The target is septicolysin: MKLAEALVQRKAVKEKLERLKQRLCDNAKVQEGDRPNEDPTVLLREVDSTLTELETLTVRINRTNIATAMPDGSGTLMEAIARRDMLNLKRAILESVIDGAGPPRERWVMTRSEIKWRPTVDVAQVQKEIDALAKAYRELDTQIQAVNWTAELAE

The starting minibinder is: GDDVDEDGLTARDRARIREYARRIEAILDRGPSSPRFTPEMLEPMRELWRRIKAQRSPDLQKAFLEQLQ

A model of the two together, with the target as the first chain:
Amino acid sequence: MKLAEALVQRKAVKEKLERLKQRLCDNAKVQEGDRPNEDPTVLLREVDSTLTELETLTVRINRTNIATAMPDGSGTLMEAIARRDMLNLKRAILESVIDGAGPPRERWVMTRSEIKWRPTVDVAQVQKEIDALAKAYRELDTQIQAVNWTAELAE
Amino acid sequence: GDDVDEDGLTARDRARIREYARRIEAILDRGPSSPRFTPEMLEPMRELWRRIKAQRSPDLQKAFLEQLQ
């Protein structure tokens, strides 16, 4: 199967586990003399089976990420994913920096004292960096997606 | 749960399948005009969608929709 299919299946298995957890919680106790709507022992066996499936998918996906080279020779798919995630994390950090460099948001902070605030960073330069990071993220993400849809899942 | 059909799907499950399919097919019909897709992705995506659609699984369709977004 393609790596992208395995990623979709892993997401679906995680959703199934969340619903099994909810069904178990709903059946974990009953009024004395009643029976649960679903047998908790059967639900627990389904959880175990589903966890085995998730474990298998997770191991195979990780092996594929390590074993798959990026077409541009930059390294492995695993390394490309990490780089993409760091580009997005840096962009998010810098966006928070710009928000923190702005004027105070609360009106009552503007009291009788005329305290002025100014940014300690070059806001225009930080915004340029944010835009560059967003572009680099999109370009790398597109490359990663192309590999996900063409790479075969390792055994 | 509510009554299920022969495939074990509730009425809610069938409604989810229809809505996810509508959204997925809208994304795939836009094709190369989507900022996230290149031409080499489209046929593998459409092939996977045909297999997922035939399974009538709300979870697989949700997961596929999330992968496309």
């Amino acid at each position: 199967m393609k790596l992208a299919e395995a990623l979709v299946q892993r997401k679906a298995v995680k959703e199934k586990l969340e619903r099994l957890k909810q069904r178990l919680c709903d059946n974990a106790k009953v009024q004395e003399g009643d029976r649960p709507n679903e047998d908790p022992t059967v639900l627990l066996r389904e959880v175990d089976s589903t966890l085995t499936e998730l474990e298998t998918l997770t191991v195979r996906i990780n092996r594929t990420n390590i074993a798959t080279a990026m077409p541009d020779g930059s390294g492995t798919l695993m390394e490309a994913i990490a780089r993409r995630d760091m580009l997005n994390l840096k962009r998010a950090i810098l966006e928070s920096v710009i928000d923190g460099a702005g004027p105070p948001r609360e009106r009552w902070v503007m009291t009788r004292s005329e305290i002025k605030w100014r940014p300690t960073v070059d806001v225009a330069q930080v915004q340029k960096e944010i835009d560059a990071l967003a572009k680099a993220y999109r370009e790398l993400d597109t490359q990663i997606q192309a590999v996900n849809w063409t790479a075969e899942l390792a055994e | 749960g509510d009554d299920v059909d022969e495939d074990g799907l509730t009425a809610r499950d069938r409604a989810r399948i229809r809505e996810y399919a509508r959204r997925i097919e809208a994304i795939l019909d836009r094709g190369p005009s989507s900022p996230r897709f290149t031409p080499e992705m489209l046929e593998p995506m459409r092939e996977l969608w045909r297999r997922i659609k035939a399974q009538r699984s709300p979870d697989l369709q949700k997961a596929f929709l999330e992968q496309l977004q």

All structures and binding outcomes described here are computational predictions, not measurements.

The first mutant changes the binder from P to G at position 44 and from R to D at position 51, and is predicted to diminish binding greatly. R51 forms a salt bridge with target E5, which aspartate would probably repel, while glycine may loosen the second helix where P44 grazes target W149. The mutant cannot be placed reliably, and neither swap can be singled out.

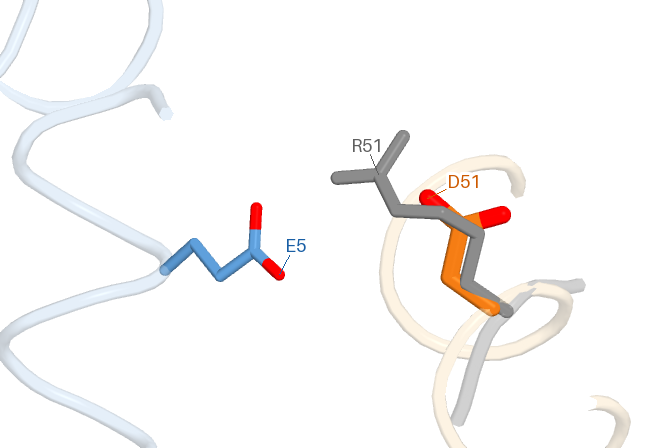
R to D at position 51 is overlaid on the earlier pose beside target E5, with the old side chain gray, the new one orange and target residues blue. Here and below, any dashes link polar atoms that lie close in one sampled model; the text goes by what most predictions agree on, which may be fewer bonds.

Swapping M to F at position 45 and K to R at position 62 gives a large predicted loss. M45 rests against target W149, and K62 pairs with target E15. No dependable pose emerges, but a rigid ring may fit poorly where methionine can bend, or arginine may meet E15 differently despite keeping the charge.

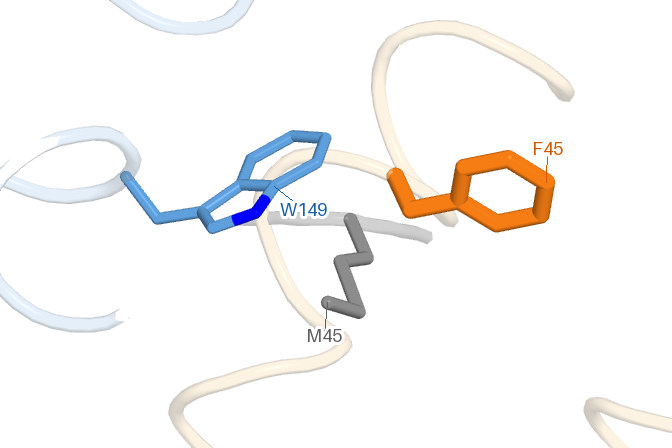
M to F at position 45 is laid onto the earlier pose with target W149.

A lone swap, F to S at position 64, is far inferior by the score. F64, in the binder's third helix, lies against target V8 and W149. Small, polar serine presumably leaves this nonpolar patch uncovered, although its placement is uncertain.

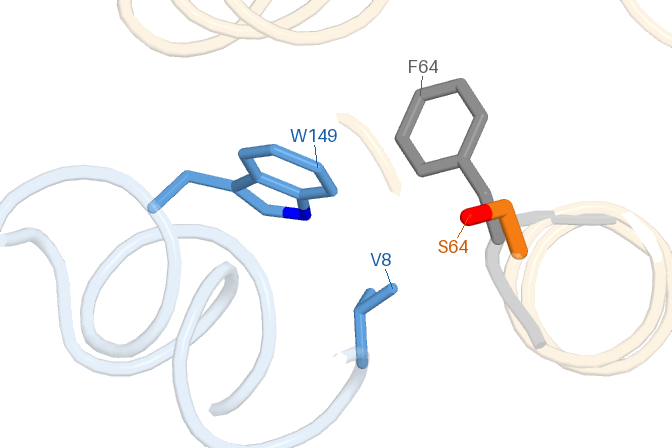
F to S at position 64 appears on the earlier pose with target V8 and W149.

With E to T at position 40 and A to M at position 63, the design is much less likely to bind, by the model. E40 has no stable partner, whereas A63 nestles among target V8, K11 and A12. Crowding by methionine is plausible, though there is no trustworthy pose to confirm it.

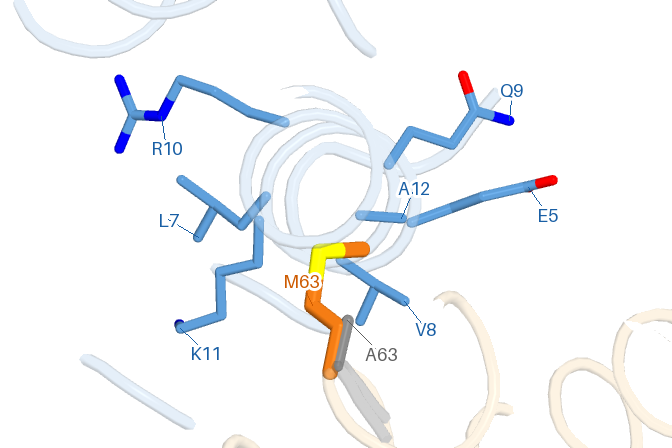
A to M at position 63 is set on the earlier pose near target V8, K11 and A12.

Changing R to I at position 36 and Q to E at position 67 is predicted to destabilize the complex severely. R36 reaches from a binder loop to form a salt bridge with target D141, and Q67 touches target V8 while hydrogen bonding to K11. The new arrangement is unresolved. Either a nonpolar loop residue or a charge beside V8 could be responsible.

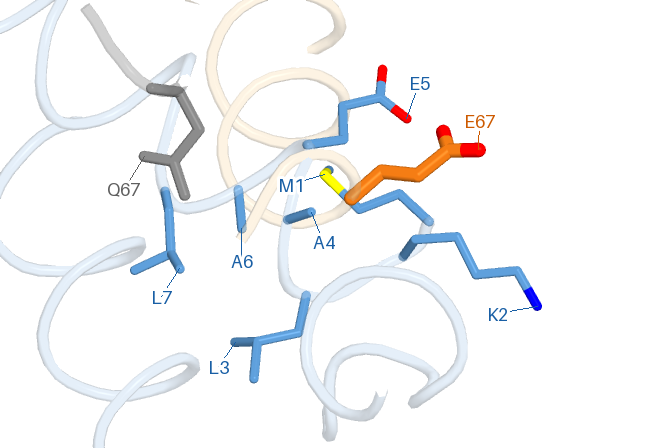
Q to E at position 67 is overlaid on the earlier pose with target residues M1 through L7.

The swap of Q to Y at position 67 is predicted to boost binding. Tyrosine keeps the contact with target V8, leans on W149, and replaces the hydrogen bond to K11 with bonds to Q145 and W149. A ring tipped with a hydroxyl seems to suit this partly nonpolar, partly polar surface. Elsewhere, binder F37 meets target Q145, while binder A63 and F64 release V8 and W149, respectively. This mutant replaces the starting design as the running best.

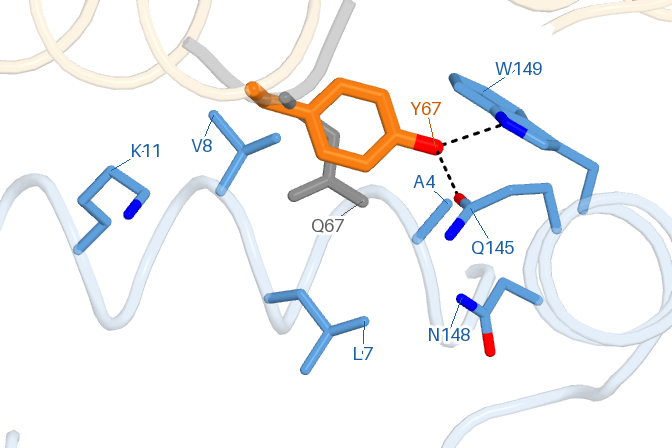
Q to Y at position 67 is shown with target V8, K11, Q145, W149 and their neighbours.

A predicted loss follows from R to W at position 36 together with P to G at position 44. Tryptophan settles against target T142 in place of the salt bridge to D141, and binder F37 leaves target Q145. Glycine only brushes target W149, against which proline sits in the running best. Thinner packing at either site may contribute.

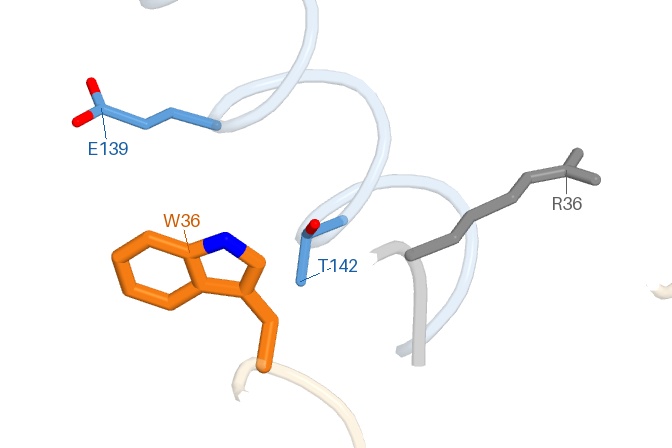
R to W at position 36 is shown near target E139 and T142, with the old binder laid onto the new pose.

The mutant carrying S to E at position 33 and R to K at position 51 is superior by the score. Position 33 makes no lasting contact before or after. Lysine preserves the salt bridge with target E5 and also packs against it, which may explain the gain, though the swaps are not tested apart. Both are carried forward.

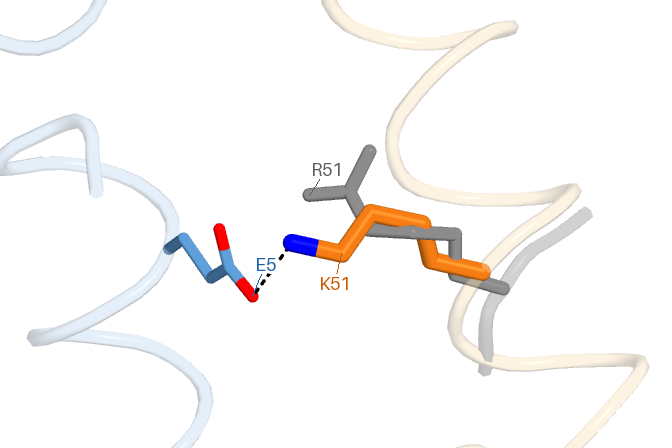
R to K at position 51 is shown beside target E5.

Combining F to Y at position 64 with E to S at position 66 is predicted to diminish binding sharply, and leaves no reliable pose. Serine removes a negative charge near target E15, which would ordinarily help. Suspicion therefore falls on the tyrosine hydroxyl beside nonpolar target V8, although serine could also weaken the binder's helix.

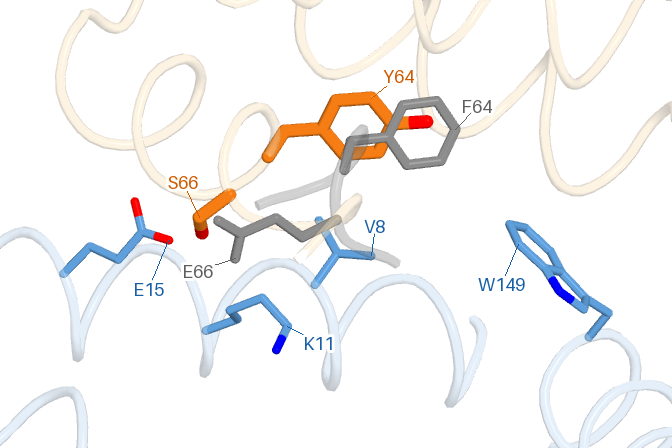
F to Y at position 64 and E to S at position 66 appear on the earlier pose with target V8, K11, E15 and W149.

By the model, A to L at position 63 makes the design less likely to bind. Leucine retains target K11 and A12 but trades V8 for E15. Binder F64 and Y67 pick up target W149 and A4, respectively, yet the binder's loop loses both the R36 salt bridge and a backbone hydrogen bond from P35 to target T142. The extra bulk appears to shift the whole binder.

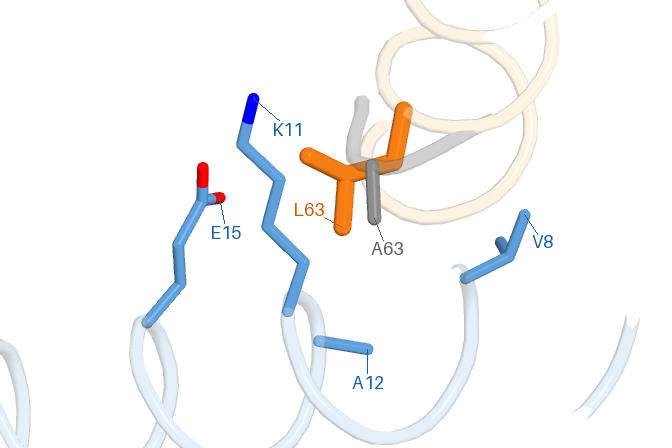
A to L at position 63 is shown among target V8, K11, A12 and E15.

Swapping R to A at position 36 brings a large predicted loss. Arginine pairs with target D141 and lies along Q145, whereas alanine merely touches D141. The loop may need more reach or polarity than a methyl group offers.

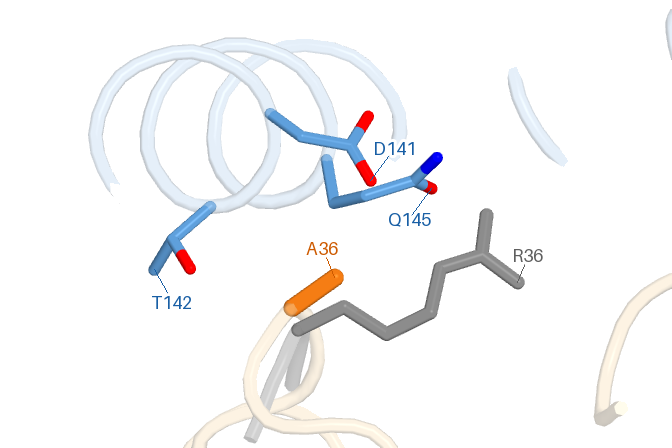
R to A at position 36 is shown with target D141, T142 and Q145.

The swap of R to Q at position 36 leaves predicted binding essentially unchanged. Glutamine also gives up the salt bridge and only skims target T142, so that bridge alone cannot explain the alanine result. Binder P35 and F37 lose their contacts, but M41 gains target T142 and F64 regains target W149, perhaps in compensation. The running best keeps arginine.

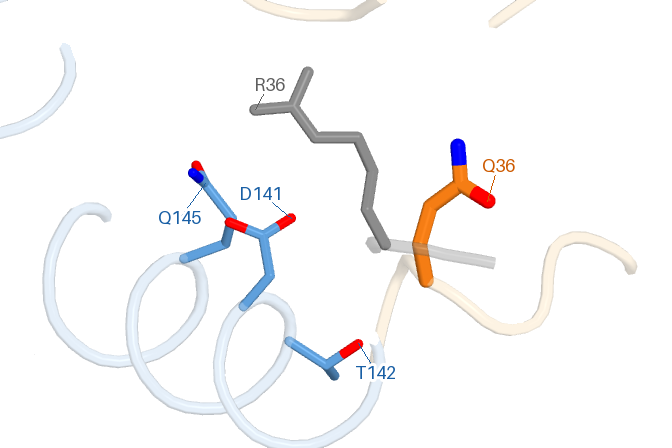
R to Q at position 36 is shown with target D141, T142 and Q145.

Together, G to A at position 31 and Q to H at position 61 are predicted to stabilize the complex. Neither position steadily touches the target before or after, so direct contacts offer no explanation, though alanine may firm up the first helix. Binder E40, M41 and F64 gain target T150, T142 and W149, respectively, while binder P35 and R36 lose their hold. Both swaps join the running best.

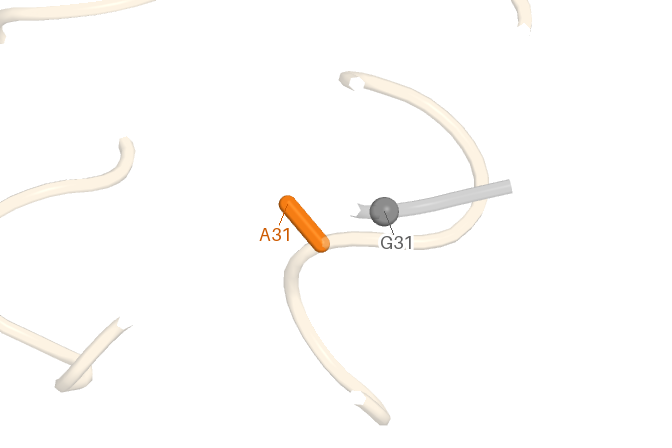
G to A at position 31 is shown, with no target residue near enough to draw.

The mutant with F to N at position 64 and E to I at position 66 is far inferior by the score and cannot be positioned with confidence. Polar asparagine is probably a poor substitute for the ring against target V8 and W149. Isoleucine removes the like charge near target E15, but may disturb the contact E66 makes with target K11.

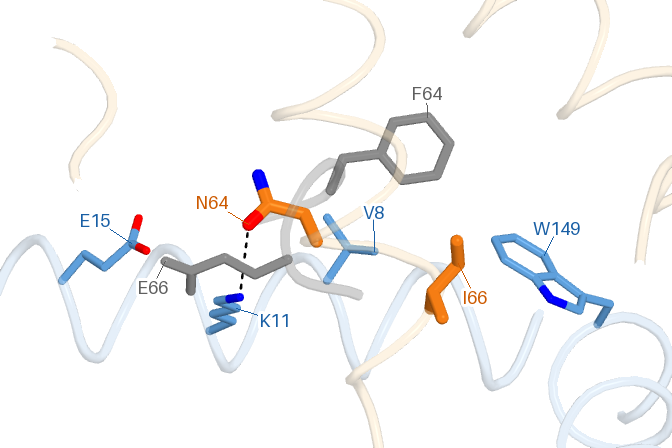
F to N at position 64 and E to I at position 66 are shown with target V8, K11, E15 and W149.

Pairing M to F at position 45 with L to K at position 60 makes binding much less likely, by the model. Lysine puts a charge where leucine meets target A12, and phenylalanine again replaces methionine against target W149. Without a credible pose or a separate test, either swap could be the cause.

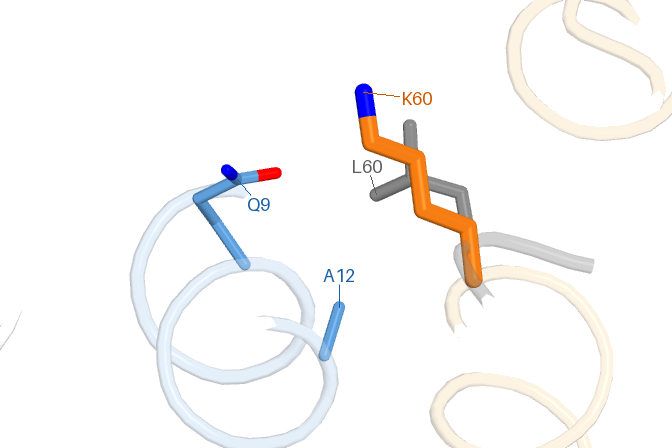
L to K at position 60 is shown near target Q9 and A12.

Changing E to I at position 40 and M to L at position 41 is predicted to destabilize the complex greatly. Isoleucine loses the contact with target T150. Methionine spans target T142, Q145, A146 and W149, whereas leucine reaches only A146 and W149, perhaps because it is shorter and branched. Binder F64 also slips off W149, and added packing by binder K51 and D59 apparently cannot compensate.

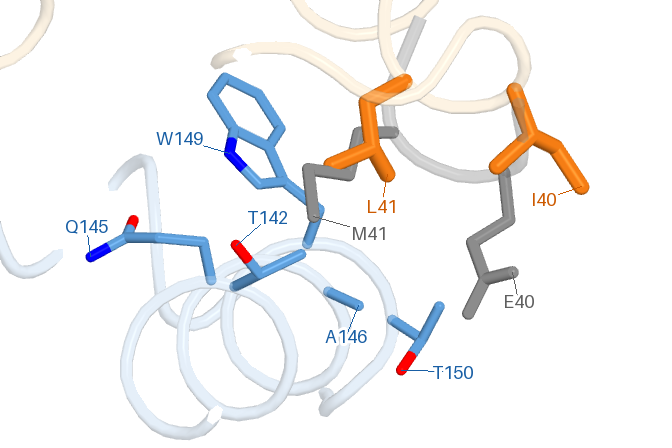
E to I at position 40 and M to L at position 41 are shown with target T142, Q145, A146, W149 and T150.

The overall best design carries A31, E33, K51, H61 and Y67. It is far superior to the start by the score, with a confidently modelled interface.

Its sequence is: GDDVDEDGLTARDRARIREYARRIEAILDRAPESPRFTPEMLEPMRELWRKIKAQRSPDLHKAFLEYLQ

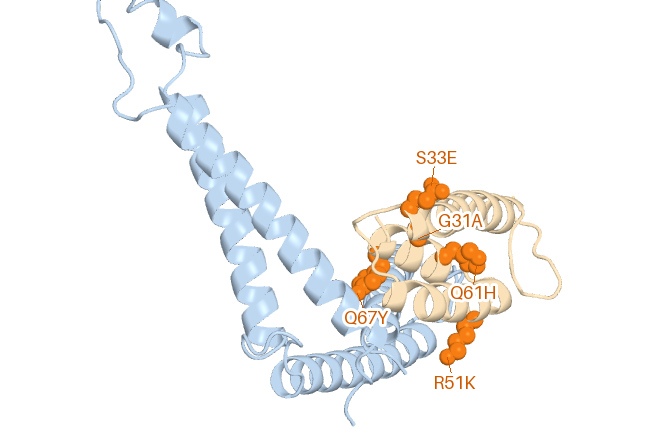
The final complex is shown with the target pale blue, the binder pale orange and the side chains that differ from the start as orange spheres.

The predictions favor a binder that covers target V8 and W149 with nonpolar side chains, supplied here by M41, P44, M45, L48, F64 and Y67. Single swaps support a tyrosine at position 67 that both packs and hydrogen bonds, phenylalanine over serine at 64, and a small residue at 63. Around this core, binder K51, D59 and K62 complement the charges of target E5, R19 and E15, respectively, and position 36 does better with a long polar side chain than with alanine. The predictions argue against bulk at 63 and polarity at 64. Less certainly, because the swaps come in pairs, they also disfavor an acid at 51 or 67, lysine at 60, glycine at 44, and replacing the methionines at 41 and 45.